User: My target is a PCRF domain-containing protein from a Chloroflexota bacterium: MTNLNADDQSPEKHPSGDKAQVERYQQLVLEYEKLAAEIDGLLMRNDGGTEEMSDEDYRRYRKLADQRDEVHNQLRHLESILFDDN

The starting nanobody is: QVQLQESGGGLVQPGGSLRLSCAASGTSVRGSALGWYRQAPGKERELVASIGVAGYIKYAESVEGRFTISRDNVKNTLYLQMNSLKPEDTAMYYCRDLITNSWGQGTQVTVSS

The predicted pose of the binder on its target:
């Protein structure tokens, strides 16, 4: 009776970049939260809106909002990939 | 330490409704990316509905406006309202937190006449 050595070292297929995508996603979440907090702080200093902002504050607000929107687009893209990759 | 616990499954007749709950601890449902998946016997697990960190919602085509995902930040709970249930909706339903890749243990939904 021959004794078979089972070699259980079958390499698992890991899609290249999945861990990197999760790490990128987590970084984007932190950036989104930072931008949201900066926008909230700016709005609070201006009675919760943009109507009373100085020109300087309004430029700052627009820059932050554009950055948040870009991060949001990247978040939506990665979320679509990561939710489907279960 | 993230833990997710589903509840609200059961036996229901076609056309009926159920609301599933996913109670979270160790994480907040506010600002999380969360999803509902289901798996019927002999089939692959599929995404049913998701809500992204910024609130973007997506549904599988098969649930065509019959299901509604939502979250309650006060109760720290994710919901799936399931209306107009069909036998094809019979499955084990799981919630998932995408950031931590945490899964609940599931709740069974059975739609049978």
């Amino acid at each position: 009776m021959t004794n078979l050595n089972a070699d259980d070292q079958s390499p698992e297929k890991h899609p290249s970049g999945d861990k990197a995508q999760v790490e990128r996603y987590q970084q984007l979440v932190l950036e989104y939260e930072k931008l949201a907090a900066e926008i909230d702080g700016l709005l609070m200093r201006n009675d919760g809106g943009t109507e009373e902002m100085s020109d300087e504050d309004y430029r700052r607000y627009r820059k932050l909002a554009d950055q948040r929107d870009e991060v949001h687009n990247q978040l939506r893209h990665l979320e679509s990939i990561l939710f489907d990759d279960n | 330490q993230v833990q997710l616990q589903e509840s609200g499954g059961g036996l229901v007749q076609p056309g009926g409704s159920l609301r599933l709950s996913c109670a979270a601890s160790g994480t907040s449902v506010r600002g999380s990316a969360l999803g509902w998946y289901r798996q019927a016997p002999g089939k692959e697990r599929e995404l049913v509905a998701s809500i992204g960190v910024a609130g973007y919602i997506k549904y599988a085509e098969s649930v065509e406006g019959r299901f509604t995902i939502s979250r309650d930040n006060v109760k720290n709970t994710l919901y799936l309202q399931m209306n107009s249930l069909k036998p094809e909706d019979t499955a084990m339903y799981y919630c998932r937190d995408l950031i931590t890749n945490s899964w609940g243990q599931g709740t069974q939904v059975t739609v049978s006449s």

How does it sit?

Reply: It lies against a mostly helical surface. Target F83 is surrounded by binder A33, Y37, L47, S50 and L98. CDR2 reaches target V29, Y32, H72, L75, R76 and E79, while CDR3 meets Y25, Q26, E79 and L82. Numbering runs sequentially along each chain, without an antibody scheme. All structures and binding outcomes here are computed, and none has been measured.

User: The first step is A54P+L98R. Binder A54 rests on target Y32 and H72, and binder L98 on E79, L82 and F83. Does the pair favour or disfavour binding?

Reply: It strongly disfavours predicted binding, and no reliable pose emerges. Arginine may put charge in a hydrophobic patch, and proline may strain CDR2, but their effects cannot be separated.

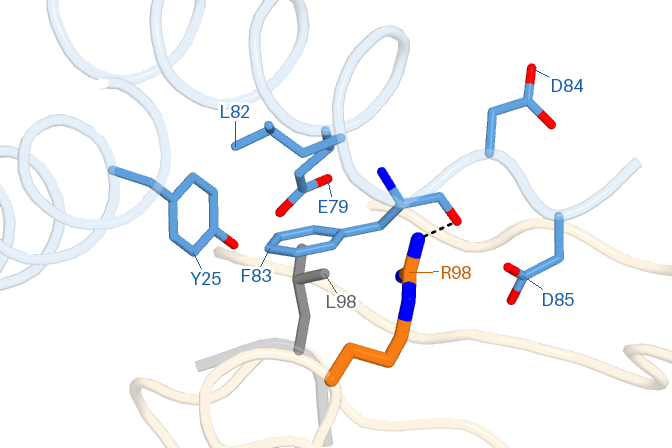
L98R near target Y25, E79, L82 and F83, with the old side chain gray, the new one orange and target residues blue. These views use one predicted model apiece and draw its polar contacts as dashes; the text goes by what most predictions agree on, which may be fewer bonds.

User: R96L+L98R replaces that same leucine and binder R96, which hydrogen-bonds to the backbone of target L82. Is affinity gained or lost?

Reply: Much predicted affinity is lost, again without a trustworthy pose. Leucine's side chain cannot make that hydrogen bond. L98R is common to both steps, making it suspect, though it is never tested alone.

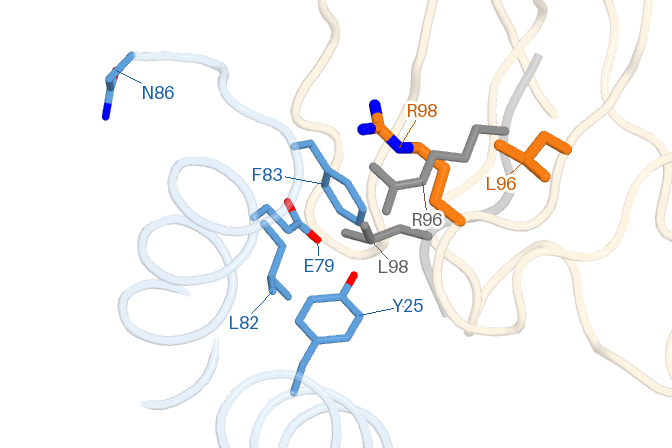
R96L+L98R beside target Y25, E79, L82, F83 and N86.

User: Binder L34 in CDR1 only grazes target F83. Does L34F retain, exceed or fall short of the parent sequence's binding?

Reply: It falls far short in the prediction, with no dependable placement. This position usually faces the nanobody's core, so a larger ring may disturb the surface presented to the target.

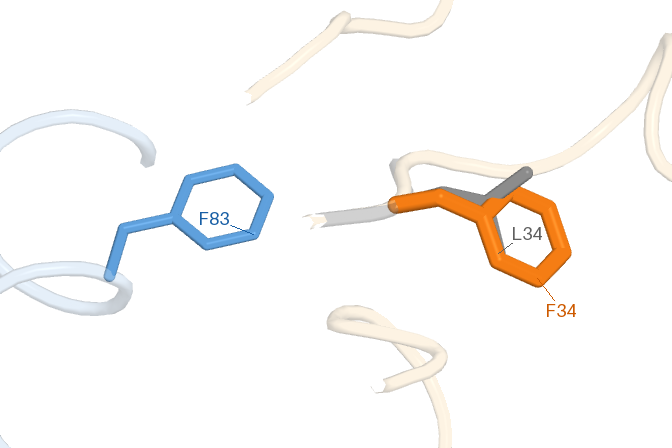
L34F laid onto the earlier pose, with target F83.

User: Binder I99 in CDR3 contacts target Y25 and Q26, with a backbone hydrogen bond to Q26. True or false: I99W binds less tightly.

Reply: False; it is predicted to bind more tightly and becomes the parent sequence. W99 keeps the hydrogen bond and covers target Q26, V29 and L30. Its broad ring probably buries more of the helix's nonpolar surface.

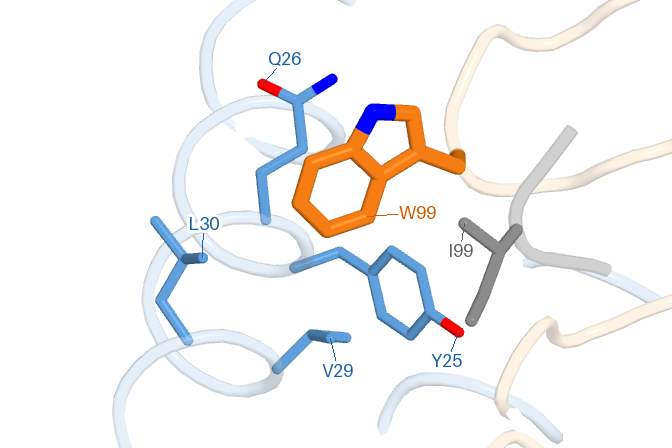
I99W against target Y25, Q26, V29 and L30.

User: Binder G35 brushes target F83, and binder Y56 leans on R76. What does G35R+Y56N do for binding?

Reply: Modelled binding is heavily disfavoured, and the pose becomes uncertain. Arginine may crowd the space for target F83, while asparagine gives up an aromatic face. Either could be responsible.

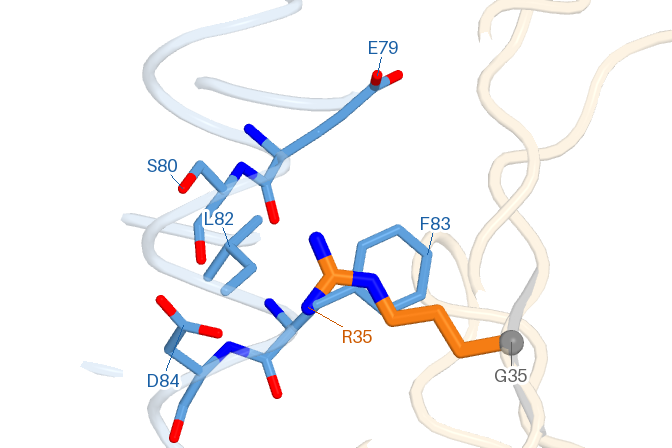
G35R laid onto the earlier pose, near target E79, L82 and F83.

User: Binder G31 in CDR1 hardly reaches target E33. Does G31F gain or lose affinity?

Reply: It gains predicted affinity and is carried forward. F31 lies against target E33, plausibly covering the glutamate's hydrocarbon stem, which glycine could not do. The pose shifts, and binder Y37 loses contact with target N86.

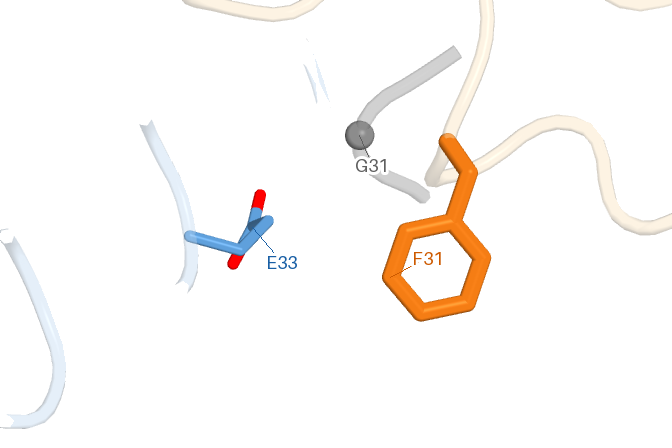
G31F next to target E33.

User: Binder L98 now touches target Y25, E79, L82 and F83, while binder T100 has no stable contact. How does L98I+T100S compare with the parent sequence?

Reply: It exceeds it in computed binding, and both substitutions stay. I98 keeps target Y25, L82 and F83 but drops E79, and S100 makes no lasting contact. The pose moves, restoring binder Y37 against target N86. A subtle reseating may help, but this step cannot credit either substitution.

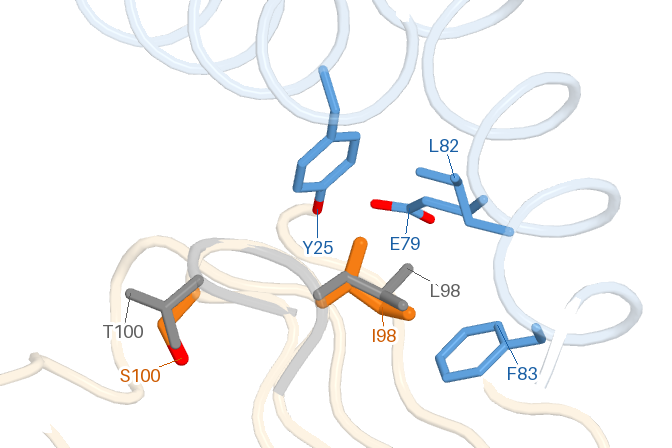
L98I+T100S with target Y25, E79, L82 and F83.

User: Binder S28 and V29 in CDR1 have no consistent target contact. True or false: S28I+V29I weakens binding.

Reply: False; predicted binding is roughly equal, so the parent sequence stands. Neither isoleucine engages the target, so the extra hydrophobic surface presumably goes unused.

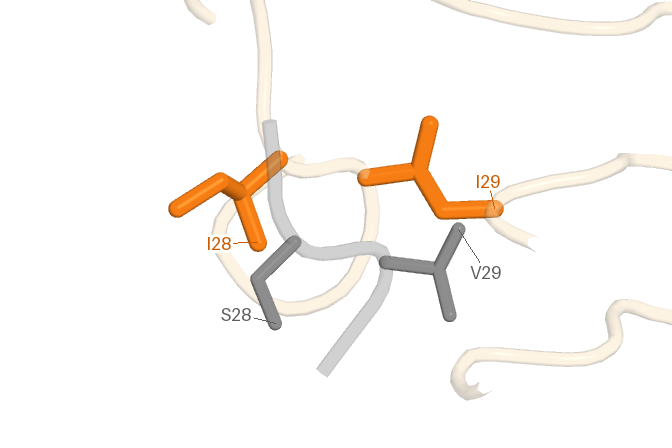
S28I+V29I, with no target residue close enough to draw.

User: Does V29I alone, at that noncontacting binder position, favour or disfavour binding?

Reply: It does neither in the model. Binder I29 stays off the interface, and the loop apparently accommodates an extra methyl group.

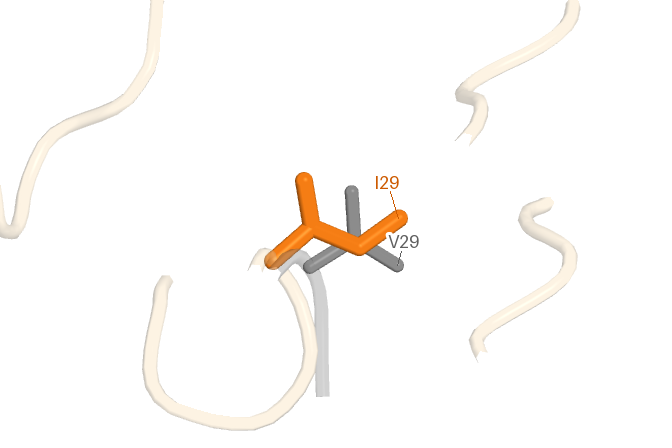
V29I, with no target residue near enough to show.

User: And does S28I alone, also starting without a contact, gain or lose affinity?

Reply: Neither gain nor loss is predicted. Binder I28 finds no partner either, so the pair's neutrality does not seem to hide opposing effects.

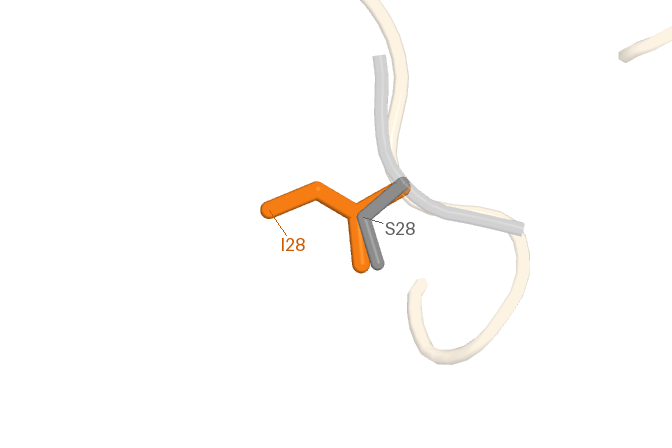
S28I, with no target residue within drawing range.

User: Binder N101 in CDR3 sits against target V22. Does N101V retain the parent sequence's binding?

Reply: It is computed to fall far short. V101 has no regular contact and the binder shifts. Binder V53 gains target Y32, and W99 gains V22 and Y25. However, the salt bridge from binder R30 to target E33 disappears, as do hydrogen bonds from binder A33 to target Y25 and binder Y37 to target F83. A branched, nonpolar residue may reshape this part of the loop.

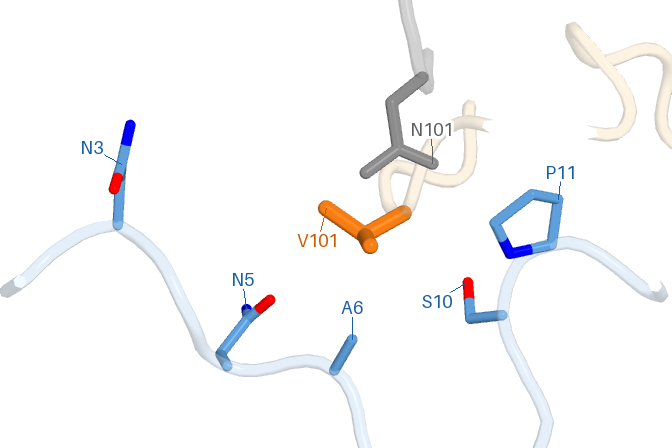
N101V, with the old binder laid onto the new pose, near target N3, N5, A6, S10 and P11.

User: Binder L34 skims target F83, and binder I98 contacts Y25, L82 and F83. True or false: L34F+I98K binds less tightly.

Reply: True; it is expected to bind far less tightly. F34 has no stable contact and K98 keeps only target F83. In the shifted pose, binder W99 picks up target Y25 and F83, but the hydrogen bonds of binder A33 and Y37 are lost. Lysine probably suits this nonpolar patch poorly, though L34F was already damaging alone.

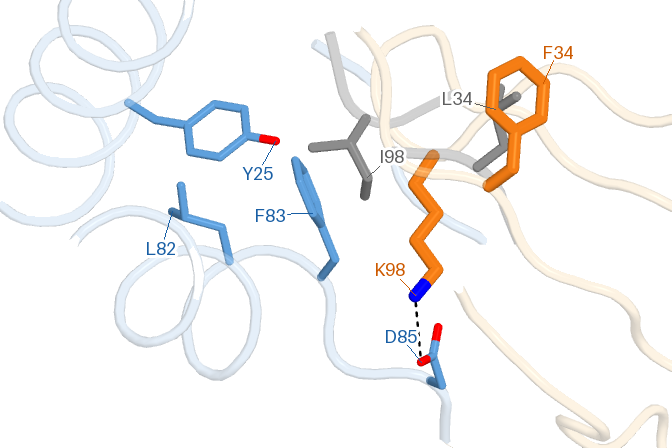
L34F+I98K near target Y25, L82, F83 and D85.

User: Binder F31 rests on target E33. Does F31Y favour binding?

Reply: It has no clear predicted effect. Y31 keeps the same contact, suggesting that the ring does the work and the hydroxyl adds little.

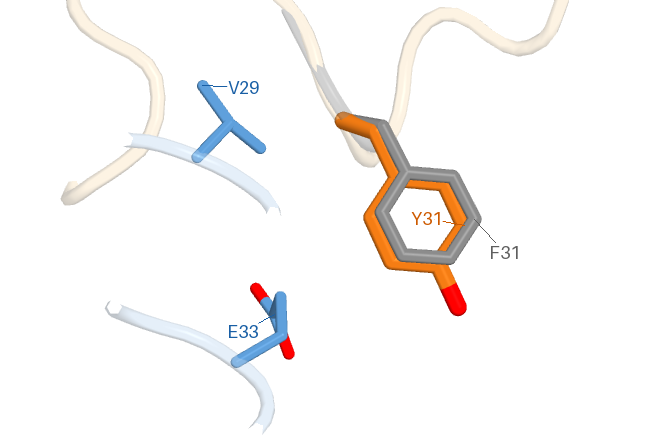
F31Y beside target V29 and E33.

User: Binder Y56 in CDR2 lies along target R76. Is affinity gained or lost with Y56I?

Reply: Predicted affinity is lost. I56 still touches target R76, but an aliphatic side chain cannot offer the cation–π attraction that an aromatic ring may provide.

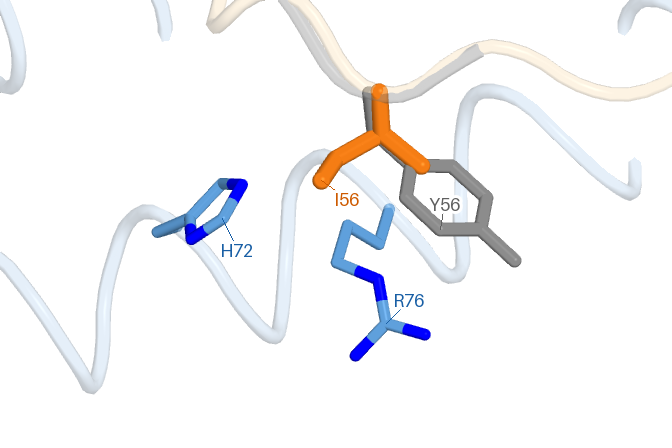
Y56I with target H72 and R76.

User: Binder S32 just brushes target Y25, while binder W99 covers Q26, V29 and L30 and hydrogen-bonds to Q26. Does S32M+W99I retain, exceed or fall short?

Reply: It retains about the same modelled binding and is not adopted. M32 has no persistent contact, and I99 touches target Y25 and Q26. As the pose shifts, binder R30 swaps target E33 for D40, binder F31 gains target Y32 and A36, and binder A33 loses target Y25 and E79. The new contacts may offset losing tryptophan, so its advantage could depend on context.

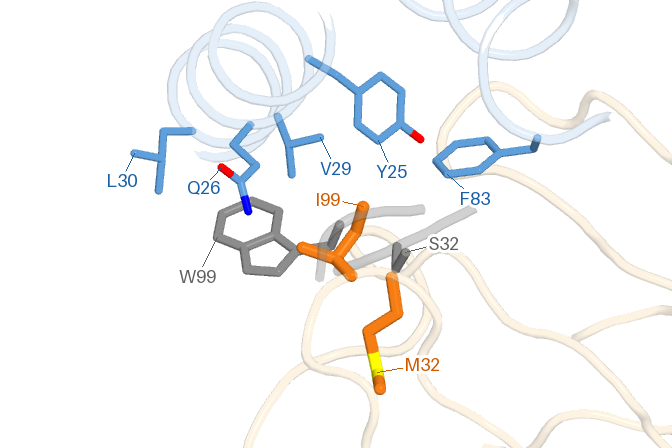
S32M+W99I near target Y25, Q26, V29, L30 and F83.

User: Binder I98 contacts target Y25, L82 and F83. True or false: reverting it with I98L weakens binding.

Reply: False; computed binding is about equal. Leucine keeps those contacts and regains target E79, so either isomer seems to fit. That hints that T100S contributed to the earlier gain, although the contacts do not explain how.

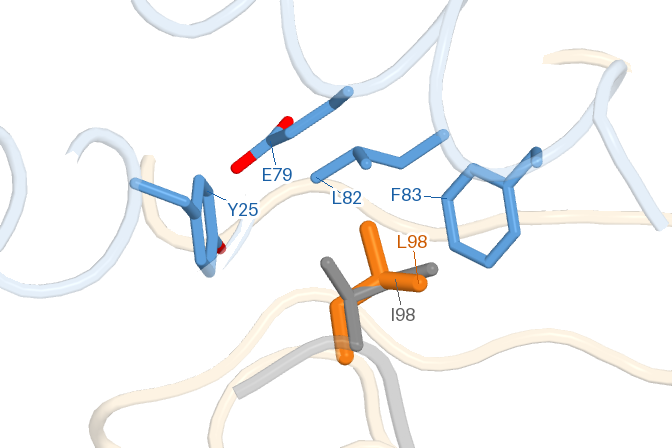
I98L against target Y25, E79, L82 and F83.

User: Binder F31 meets target E33, and binder N101 meets V22. Does F31Y+N101S favour or disfavour binding?

Reply: Neither, by prediction. Y31 stays on target E33, S101 only grazes V22, and binder A54 gains target H72. Close contact with V22 thus seems dispensable, and valine's problem at binder position 101 more likely lies in its shape or lack of polarity.

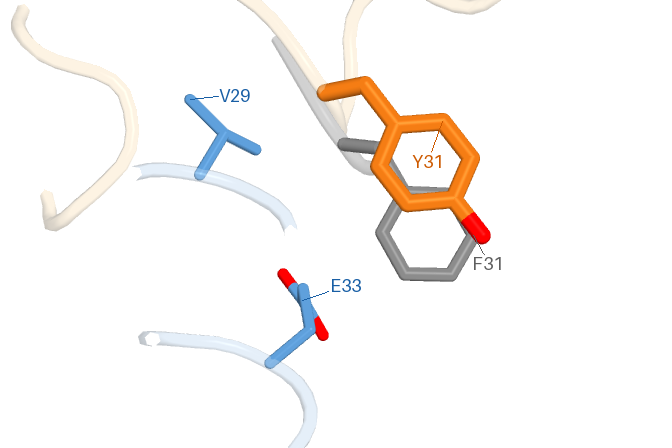
F31Y beside target V29 and E33.

User: Binder A33 touches target E79 and F83, and its backbone hydrogen-bonds to Y25. Does A33I gain or lose affinity?

Reply: It loses predicted affinity. I33 contacts target Y25 and F83 without the hydrogen bond, and the pose changes. Binder R30 moves from target E33 to D40 and F31 gains Y32 and A36, but binder Y37 loses both its packing and its hydrogen bond with target F83. The added bulk probably wedges this region apart.

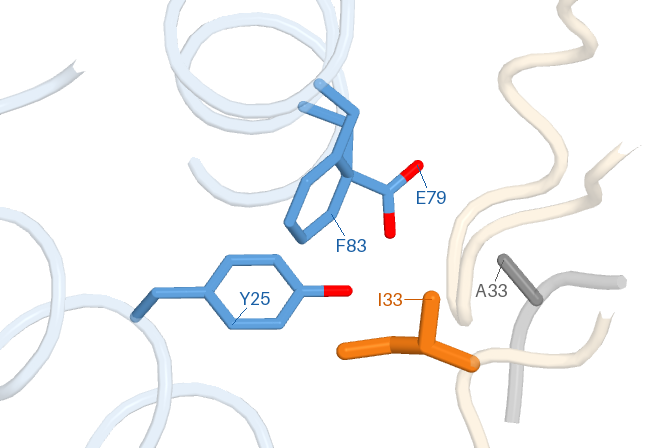
A33I among target Y25, E79 and F83.

User: Binder Y56 contacts target R76. How does Y56W measure against the parent sequence?

Reply: It retains similar predicted binding and is not kept. W56 spreads over target H72, L75, R76 and E79 without a clear benefit. Given the isoleucine result, having an aromatic ring seems to matter more than its size.

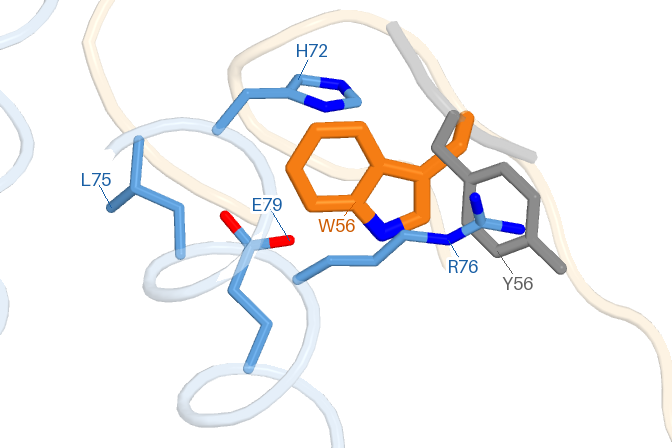
Y56W against target H72, L75, R76 and E79.

User: Which design is best overall?

Reply: The one carrying G31F+L98I+I99W+T100S. Its predicted binding is far better than the starting design's, with moderate confidence in the interface.

Its sequence is: QVQLQESGGGLVQPGGSLRLSCAASGTSVRFSALGWYRQAPGKERELVASIGVAGYIKYAESVEGRFTISRDNVKNTLYLQMNSLKPEDTAMYYCRDIWSNSWGQGTQVTVSS

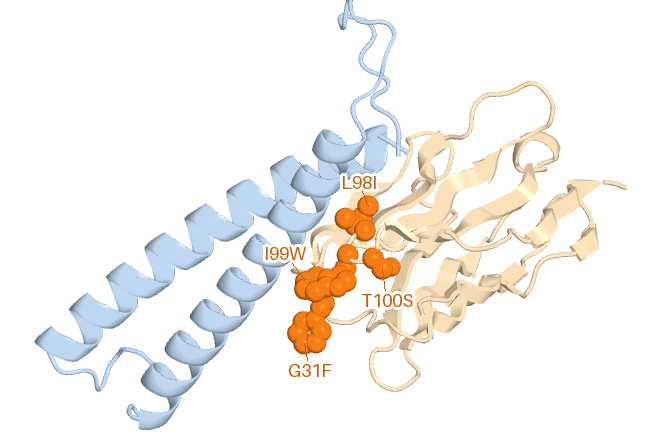
The final complex, with the target pale blue, the binder pale orange and the changed side chains as orange spheres.

User: What does this target want from a binder?

Reply: The predictions favour enclosing target F83 with binder Y37, L47, S50, a small A33 and leucine or isoleucine at 98. Binder Y37 and R96 hydrogen-bond to the backbone of target F83 and L82, while binder V53 spans the helices at target V29, L75 and E79.

Around that centre, they favour aromatic side chains: phenylalanine or tyrosine at binder 31 against target E33, tyrosine or tryptophan at 56 against R76, and, less decisively, tryptophan at 99 over Q26, V29 and L30. Binder 101 suits a small polar residue, and serine at 100 may help.

They argue against extra bulk at binder 33 or 34, isoleucine at 56 and valine at 101. Positive charge at binder 35 or 98 also looks risky, although it appears only alongside other substitutions. Added hydrophobic bulk at binder 28 or 29, away from the target, brings no predicted gain.